# Fitting a helical minibinder to a DUF2867 protein

The surface in question lies on a DUF2867 domain-containing protein from Roseobacteraceae, and the sequence shown may be just one domain of it. The patch is built mostly from helices, with neighbouring loops and a little strand.

Target sequence: MVDSDTVHGRLRKTDLPDWSLIARAADVPGTYTDCYTLDIARTVRLEAFIAAFYATRLFRAERGVLRLALWRKITDEDVARLADNQSDRFAAWSVSGRSANQIWLTDLGGYTMSWLAVVSLERGTRLHFGSVVVARNGHLPIAARALLPLHQIYAQALLRAAGRSLLSA

The binder is a 77-residue miniprotein with three helices.

Starting sequence: DEDEDEDRRLRRRIEREIRRLLALVRRDPDLSRKSARRVTFVLERLLRIASSGDVSAPDLAGAFQQFEYLFSVLLRA

This is the structural model for those sequences.
Amino acid sequence: MVDSDTVHGRLRKTDLPDWSLIARAADVPGTYTDCYTLDIARTVRLEAFIAAFYATRLFRAERGVLRLALWRKITDEDVARLADNQSDRFAAWSVSGRSANQIWLTDLGGYTMSWLAVVSLERGTRLHFGSVVVARNGHLPIAARALLPLHQIYAQALLRAAGRSLLSA
Amino acid sequence: DEDEDEDRRLRRRIEREIRRLLALVRRDPDLSRKSARRVTFVLERLLRIASSGDVSAPDLAGAFQQFEYLFSVLLRA
């Protein structure tokens, strides 16, 4: 059964939870944070969510366009190593923290963070995707602010795609 | 059907946002000419992909995720 991928009550925008490894980033004045959640009717471990979220199946569609823009090719093996906690690096990201149910990635320049988490529900899992763009001097650069609407669109689409993948496995 | 219509609407929305970002990048005084050219090159490629109709909105999200990662680095360099 496939849930609708529109603005349904299952996908929600929330504040970063207080228990999030990146929650303290919101304390920096001017820093952007968001969090999206999606409830799915399947028990899912963090490892499976990471693998589904970073699946390279979406990446290969226009690989040629992205090769010049990327410093490093991302492979299915890279995603598997991240999911299995066998690497502190993933593309241009560093793993800044991990627990049984959450992972915190920071880009090498320290400007952005990604956060994935799973929380067990009575009959399923709440998937979390959080993002941070760190302010400097109380402000985000103009280009970073301009990117936010696109980020918000893609963040929701990515979380929905991960949810669909996990339900079809 | 309704799922295909919604995917088309999302793709058109993505196209509008890419065009808006292209305009902003060209006017951004904090970007070097080199950085602006690199970002423009990637955004124009993504716009062609979105406009082609050959790639679903989730596939565009995956491609944009890779670009956003690089975009963050490029814009802060």
């Amino acid at each position: 059964m496939v849930d609708s991928d529109t603005v349904h009550g299952r996908l929600r925008k929330t504040d970063l939870p207080d228990w999030s490894l990146i929650a303290r980033a919101a304390d920096v004045p001017g820093t952007y944070t968001d969090c999206y959640t999606l409830d799915i009717a399947r028990t899912v471990r963090l490892e499976a969510f990471i693998a589904a979220f970073y699946a390279t199946r979406l990446f290969r569609a226009e690989r040629g366009v992205l090769r010049l823009a990327l410093w490093r090719k991302i492979t299915d093996e890279d995603v598997a190593r991240l999911a299995d906690n066998q690497s502190d690096r993933f593309a241009a990201w560093s793993v800044s923290g991990r627990s049984a149910n959450q992972i915190w990635l920071t880009d090498l320049g320290g400007y952005t963070m990604s956060w994935l988490a799973v929380v067990s529900l009575e009959r399923g899992t709440r998937l979390h995707f959080g993002s941070v763009v760190v302010a400097r001097n109380g402000h985000l650069p103009i280009a970073a602010r301009a990117l936010l609407p696109l980020h918000q669109i893609y963040a929701q689409a990515l979380l929905r795609a991960a949810g669909r993948s996990l339900l079809s496995a | 059907d309704e799922d295909e219509d919604e995917d088309r609407r999302l793709r058109r929305r993505i196209e509008r946002e890419i065009r808006r970002l292209l305009a902003l990048v060209r006017r951004d005084p904090d970007l070097s000419r080199k950085s602006a050219r690199r970002v423009t090159f990637v955004l124009e490629r993504l716009l062609r992909i979105a406009s082609s109709g050959d790639v679903s909105a989730p596939d565009l999200a995956g491609a944009f995720q890779q670009f956003e990662y690089l975009f963050s680095v490029l814009l802060r360099a």

Every structure and every outcome described here is computed rather than measured. Each variant is made from the best design so far, which I call the reference, and is compared with it.

## The middle of helix 1

The first variant combines R20Y and L21I, trading a charge for an aromatic ring and a leucine for its β-branched isomer. The starting design has no reliable placement on the target, so neither old residue has a known partner. Modelling suggests that the binder loses affinity with these swaps. It still cannot be placed, so no contacts explain the loss.

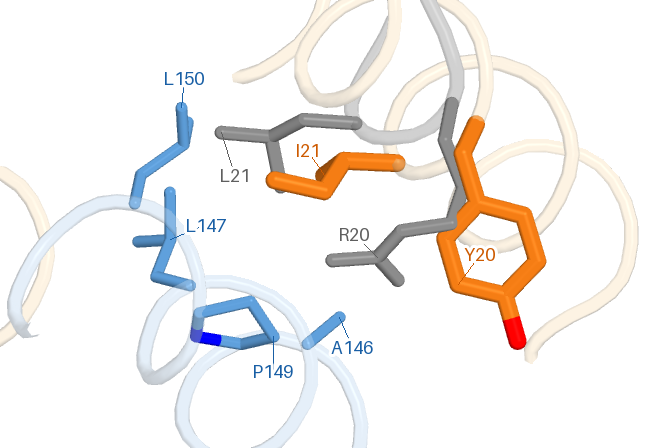
Binder swaps R20Y and L21I, with old side chains in gray, new ones in orange, and target Ala146, Leu147, Pro149 and Leu150 in blue. Each close-up shows one of several predicted models, with close polar atoms joined by dashes; the text goes by what most predictions agree on, which may be fewer bonds.

R13F replaces another arginine of helix 1, again with no known partner. The result is likely a poorer binder than the reference. Its position on the target remains uncertain, which leaves the cause open, and the starting design stays.

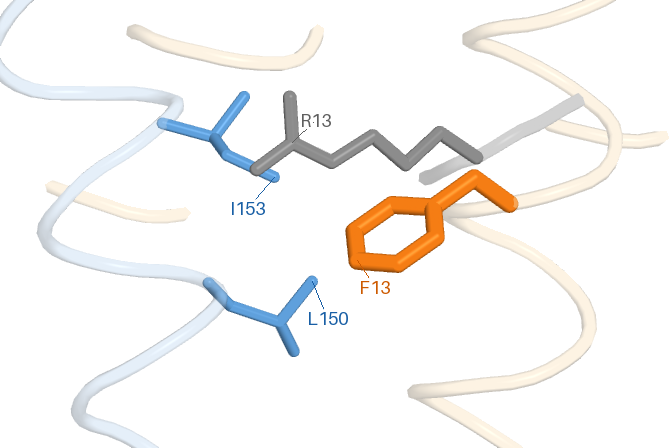
Binder swap R13F with target Leu150 and Ile153.

## The face of helix 3

S72F puts a large aromatic side chain in place of a serine on helix 3 whose contacts are likewise undefined. Grafting it onto the reference improves the predicted grip, and it is carried forward.

We now have a credible complex, in which binder Phe72 lies against target Tyr111, Thr112, Val133, Ala144 and Leu147. Strand, loop and helix meet here in a largely nonpolar pocket. The ring probably supplies an anchor that serine is too small and polar to provide.

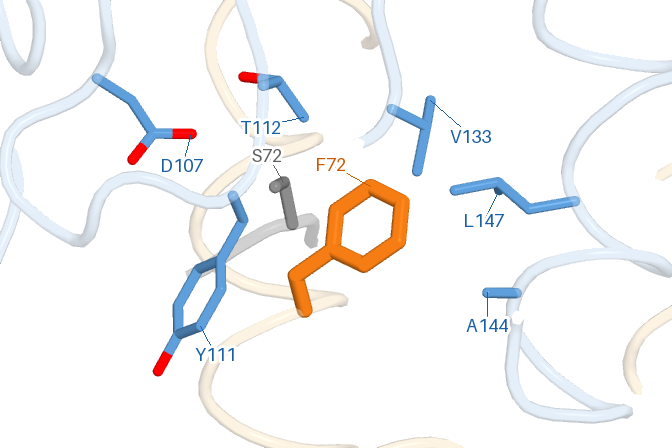
Binder swap S72F with target Tyr111, Thr112, Val133, Ala144 and Leu147.

Next come P58W and Q66W together. Binder Pro58 rests on target Ala161, and binder Gln66 on target Ile74 and Trp93. Predicted binding decreases, and the complex is no longer well defined. There may be too little room for tryptophan at one or both sites, but the pair does not tell us which.

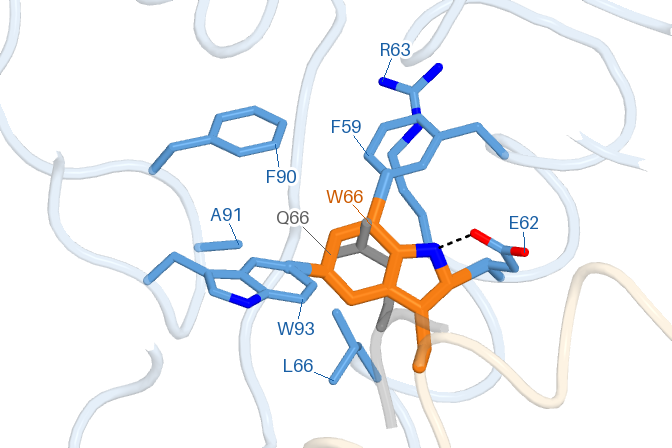
Binder swap Q66W with target Phe59, Glu62, Leu66, Phe90 and Trp93.

## Where helix 1 meets the target

L21V shortens a binder leucine that touches target Ala146 and Leu147. In the model, the binder retains its affinity. The valine reaches only Leu147, but the binder shifts: its Asp59 forms a salt bridge with target Arg57, and its Tyr69 and Leu70 meet target Trp93 and Ala69, respectively. These gains may offset the lost packing. The reference keeps Leu21.

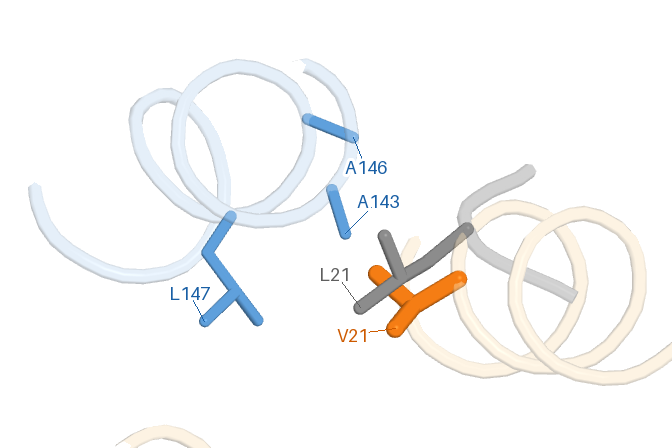
Binder swap L21V with target Ala143, Ala146 and Leu147.

One turn along, L24V makes the same substitution at a leucine that touches target Ala146. This is likely a far better binder, and it becomes the reference.

Binder Val24 sits against both Ala143 and Ala146 of the target. Binder Arg20 and Arg76 gain hydrogen bonds to the target backbone at Ala146 and Val134, respectively, although some packing by binder Glu68 and Phe72 is lost. Alanines make a shallow surface, and my reading is that a compact valine lets the binder settle on it more closely.

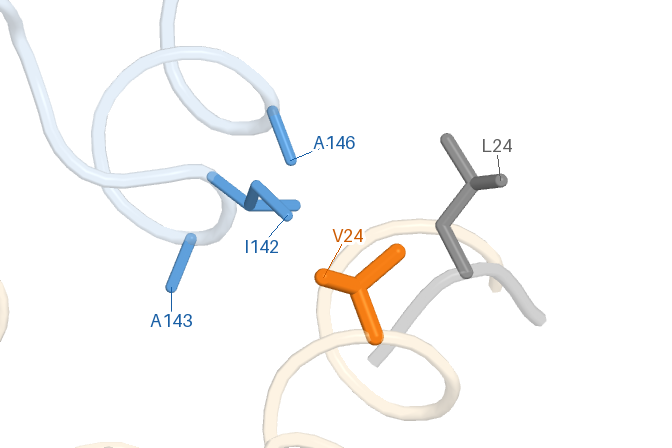
Binder swap L24V with target Ile142, Ala143 and Ala146.

E17D removes one methylene from a glutamate lying across target Leu150 and Ile153. Putting it into the reference greatly loosens the predicted grip. The aspartate reaches only Leu150, the binder moves, and its Arg20 loses the backbone hydrogen bond, while new packing elsewhere apparently fails to compensate. Since the charge is unchanged, length is the likely issue: the carbon stem of a glutamate can itself serve as packing surface.

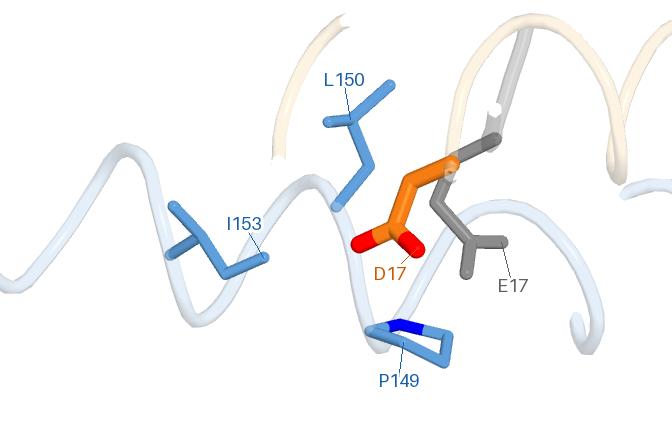
Binder swap E17D with target Pro149, Leu150 and Ile153.

R13E reverses the charge of an arginine that leans on target Ile153. Computed binding shows essentially no change, and the reference stands. The glutamate leans on the same isoleucine, suggesting that this contact uses the stem of the side chain and cares little about the sign at its tip.

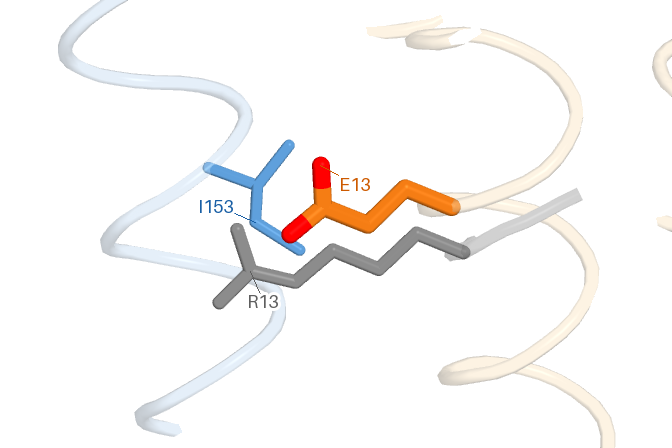
Binder swap R13E with target Ile153.

## The two ends of helix 3

Y69H and R76Y come as a pair. Binder Tyr69 touches target Asp107. Binder Arg76 lies against target Tyr111, Ala135, Arg136 and Pro141, close to the like charge of Arg136, and hydrogen-bonds to the backbone of target Val134. Modelling suggests that affinity is retained, and neither swap is kept.

Binder His69 adds a contact with target Ala92, while Tyr76 preserves the hydrogen bond and most of the packing. Removing the charge brings no net benefit in this pair, so the repulsion may be mild.

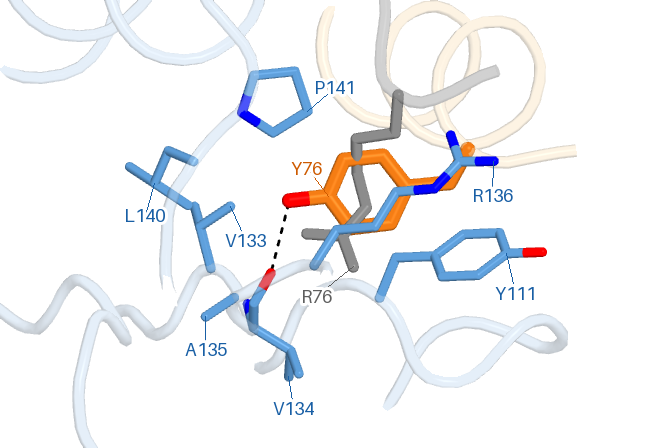
Binder swap R76Y with target Tyr111, Val134, Arg136 and Pro141.

R48M changes a helix 2 arginine with no lasting target contact, and L75Q, made alongside it, changes a leucine covering target Ala143 and Ala144. The variant is likely a far poorer binder than the reference.

Binder Gln75 leaves the alanines for target Pro141, the binder shifts, and its Arg76 hydrogen-bonds to target Tyr111 in place of the Val134 backbone. A polar amide is plausibly a poor cover for this nonpolar patch, though an effect of Met48 cannot be excluded.

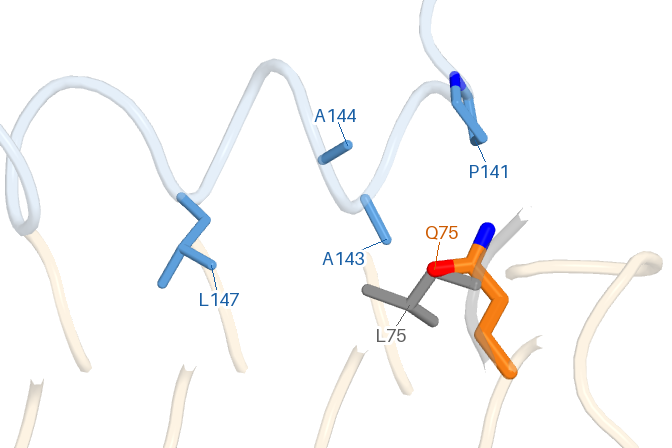
Binder swap L75Q with target Pro141, Ala143, Ala144 and Leu147.

At the other end of the helix, P58A replaces the proline on target Ala161. Grafting it in leaves the predicted grip about the same, so the reference is unchanged. The alanine only grazes target Arg57, Leu158 and Ala161, which suggests that the proline's packing contributes little.

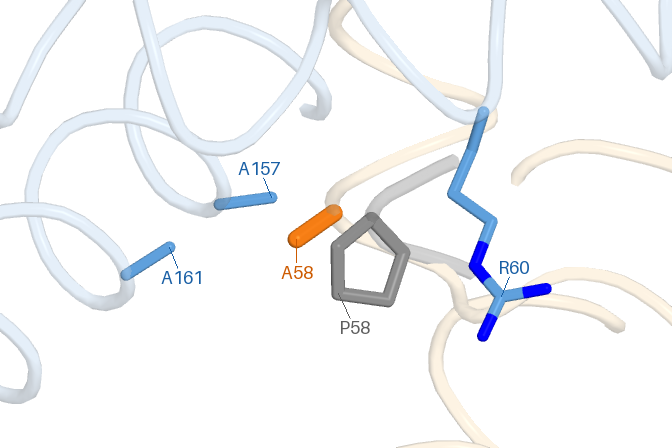
Binder swap P58A with target Arg60, Ala157 and Ala161.

## Around target Ile153 and Leu147

R13I returns to the binder arginine beside target Ile153. Predicted binding decreases. The isoleucine keeps that contact, while distant binder Arg76 loses touch with target Pro141, and neither observation explains much. With glutamate tolerated and both phenylalanine and isoleucine disfavoured, position 13 may be exposed enough to prefer a charged, helix-friendly residue.

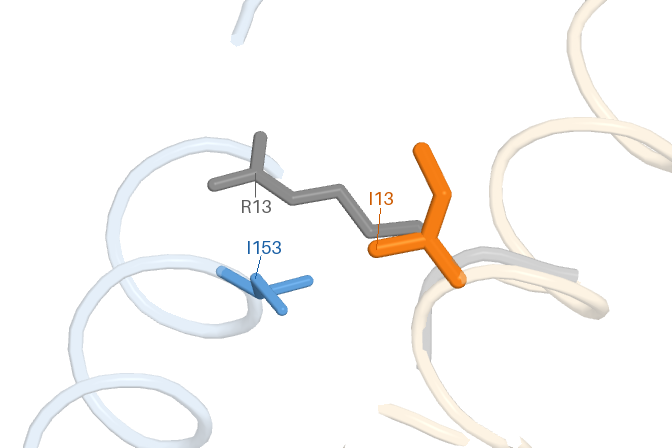
Binder swap R13I with target Ile153.

F71M exchanges a ring resting on target Leu147 for a flexible chain. The model has the binder losing affinity. Binder Met71 still meets Leu147, as Leu75 now does, but binder Gln65 loses a hydrogen bond to target Arg57. The broad, rigid ring may hold helix 3 in position better than methionine can.

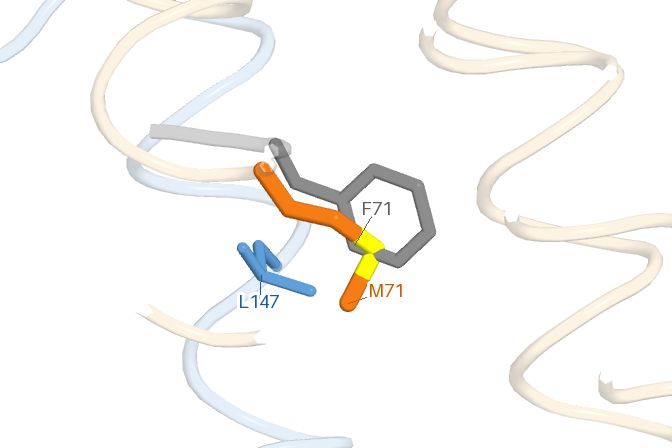
Binder swap F71M with target Leu147.

## The start and middle of helix 3

P58V and Y69P remove one proline and introduce another. In the reference, binder Pro58 touches target Ala161 and binder Tyr69 touches target Asp107. This variant is likely a better binder, and both swaps are carried forward.

Binder Val58 keeps the Ala161 contact, Pro69 meets target Ala92 and Trp93 as well as Asp107, and binder Leu75 gains target Leu147. Proline within a helix usually costs stability, but here its compact ring, or a bend it induces, may suit the target's loops. Neither swap is tested alone, so the credit belongs to the pair.

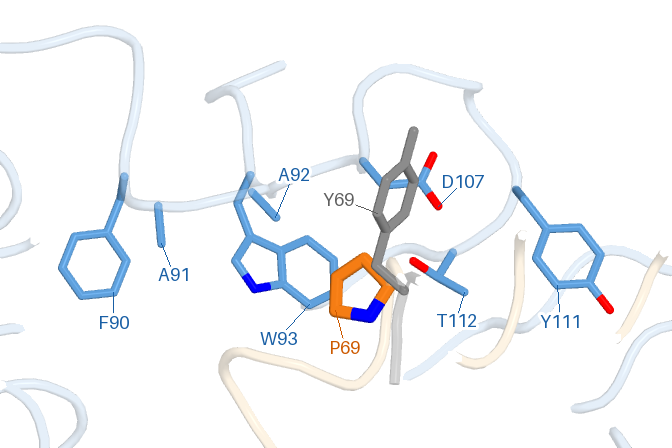
Binder swap Y69P with target Ala92, Trp93, Asp107 and Tyr111.

R48G and D59G strip the side chains from binder Arg48, which has no steady partner, and Asp59, which lies on target Leu58. Adding them leaves the modelled grip about where it was, and they are not kept. The binder shifts, with Gly59 just brushing target Glu62 and Leu66 and Gly48 still out of steady contact. Neither side chain appears essential.

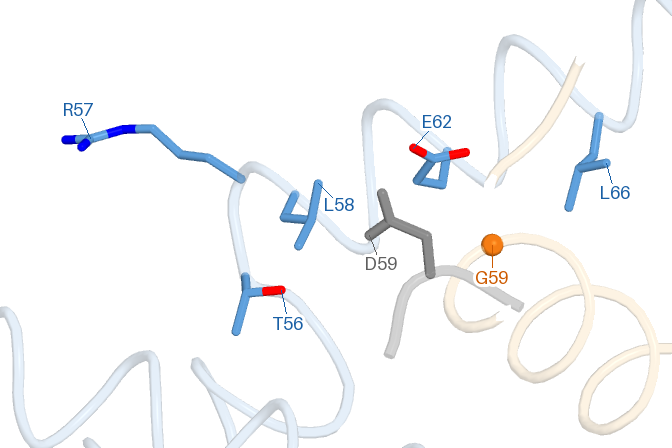
Binder swap D59G with target Arg57, Leu58, Glu62 and Leu66.

A61L enlarges a binder alanine that sits against target Tyr154 and Leu158. Predicted binding hardly changes, and the reference stays. The leucine touches target Ile153 and Tyr154, and binder Gln65 gains a backbone hydrogen bond with target Trp93. However, binder Ile14 and Val58 lose their contacts with target Ile153 and Ala161, so the added bulk seems merely to redistribute the packing.

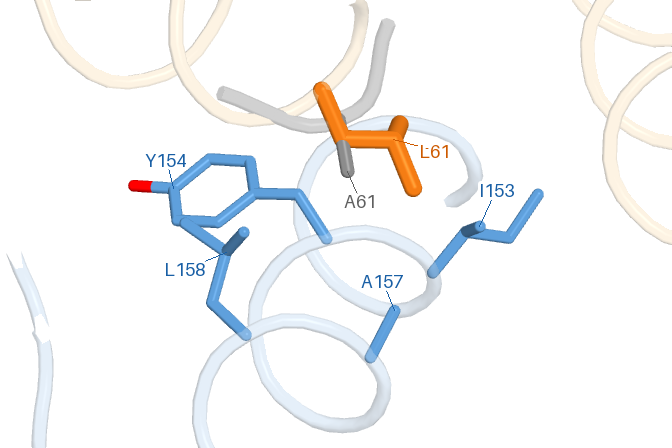
Binder swap A61L with target Ile153, Tyr154, Ala157 and Leu158.

## The whole interface

The best design carries L24V, P58V, Y69P and S72F. It is predicted to bind far better than the start, with a confidently modelled interface.

Final sequence: DEDEDEDRRLRRRIEREIRRLLAVVRRDPDLSRKSARRVTFVLERLLRIASSGDVSAVDLAGAFQQFEPLFFVLLRA

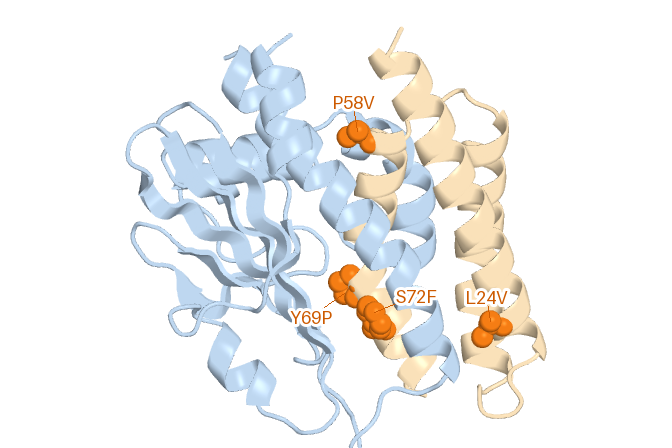
The final complex, with the target in pale blue, the binder in pale orange and the side chains that differ from the start as orange spheres.

The predictions favour a binder that covers the target's nonpolar stretch from Ile142 to Tyr154 with two helices. On helix 3, they favour an aromatic anchor at position 72, reaching target Thr112, Val133, Ala144, Leu147 and Leu148, flanked by a ring at 71 and probably a nonpolar residue at 75. Binder Glu68 adds hydrogen bonds to target His151 and Tyr154, though it is never varied. Val58 and Pro69 are favoured together, while positions 59, 61 and 76 tolerate the changes tried.

On helix 1, the preference is for a compact valine at 24 against the target's alanines, leucine or valine at 21, the full reach of glutamate at 17, and a charged residue of either sign at 13. The changes to avoid, on these predictions, are shortening Glu17, putting a hydrophobic residue at 13, replacing Phe71 with methionine, and the pairs R20Y with L21I, P58W with Q66W, and R48M with L75Q.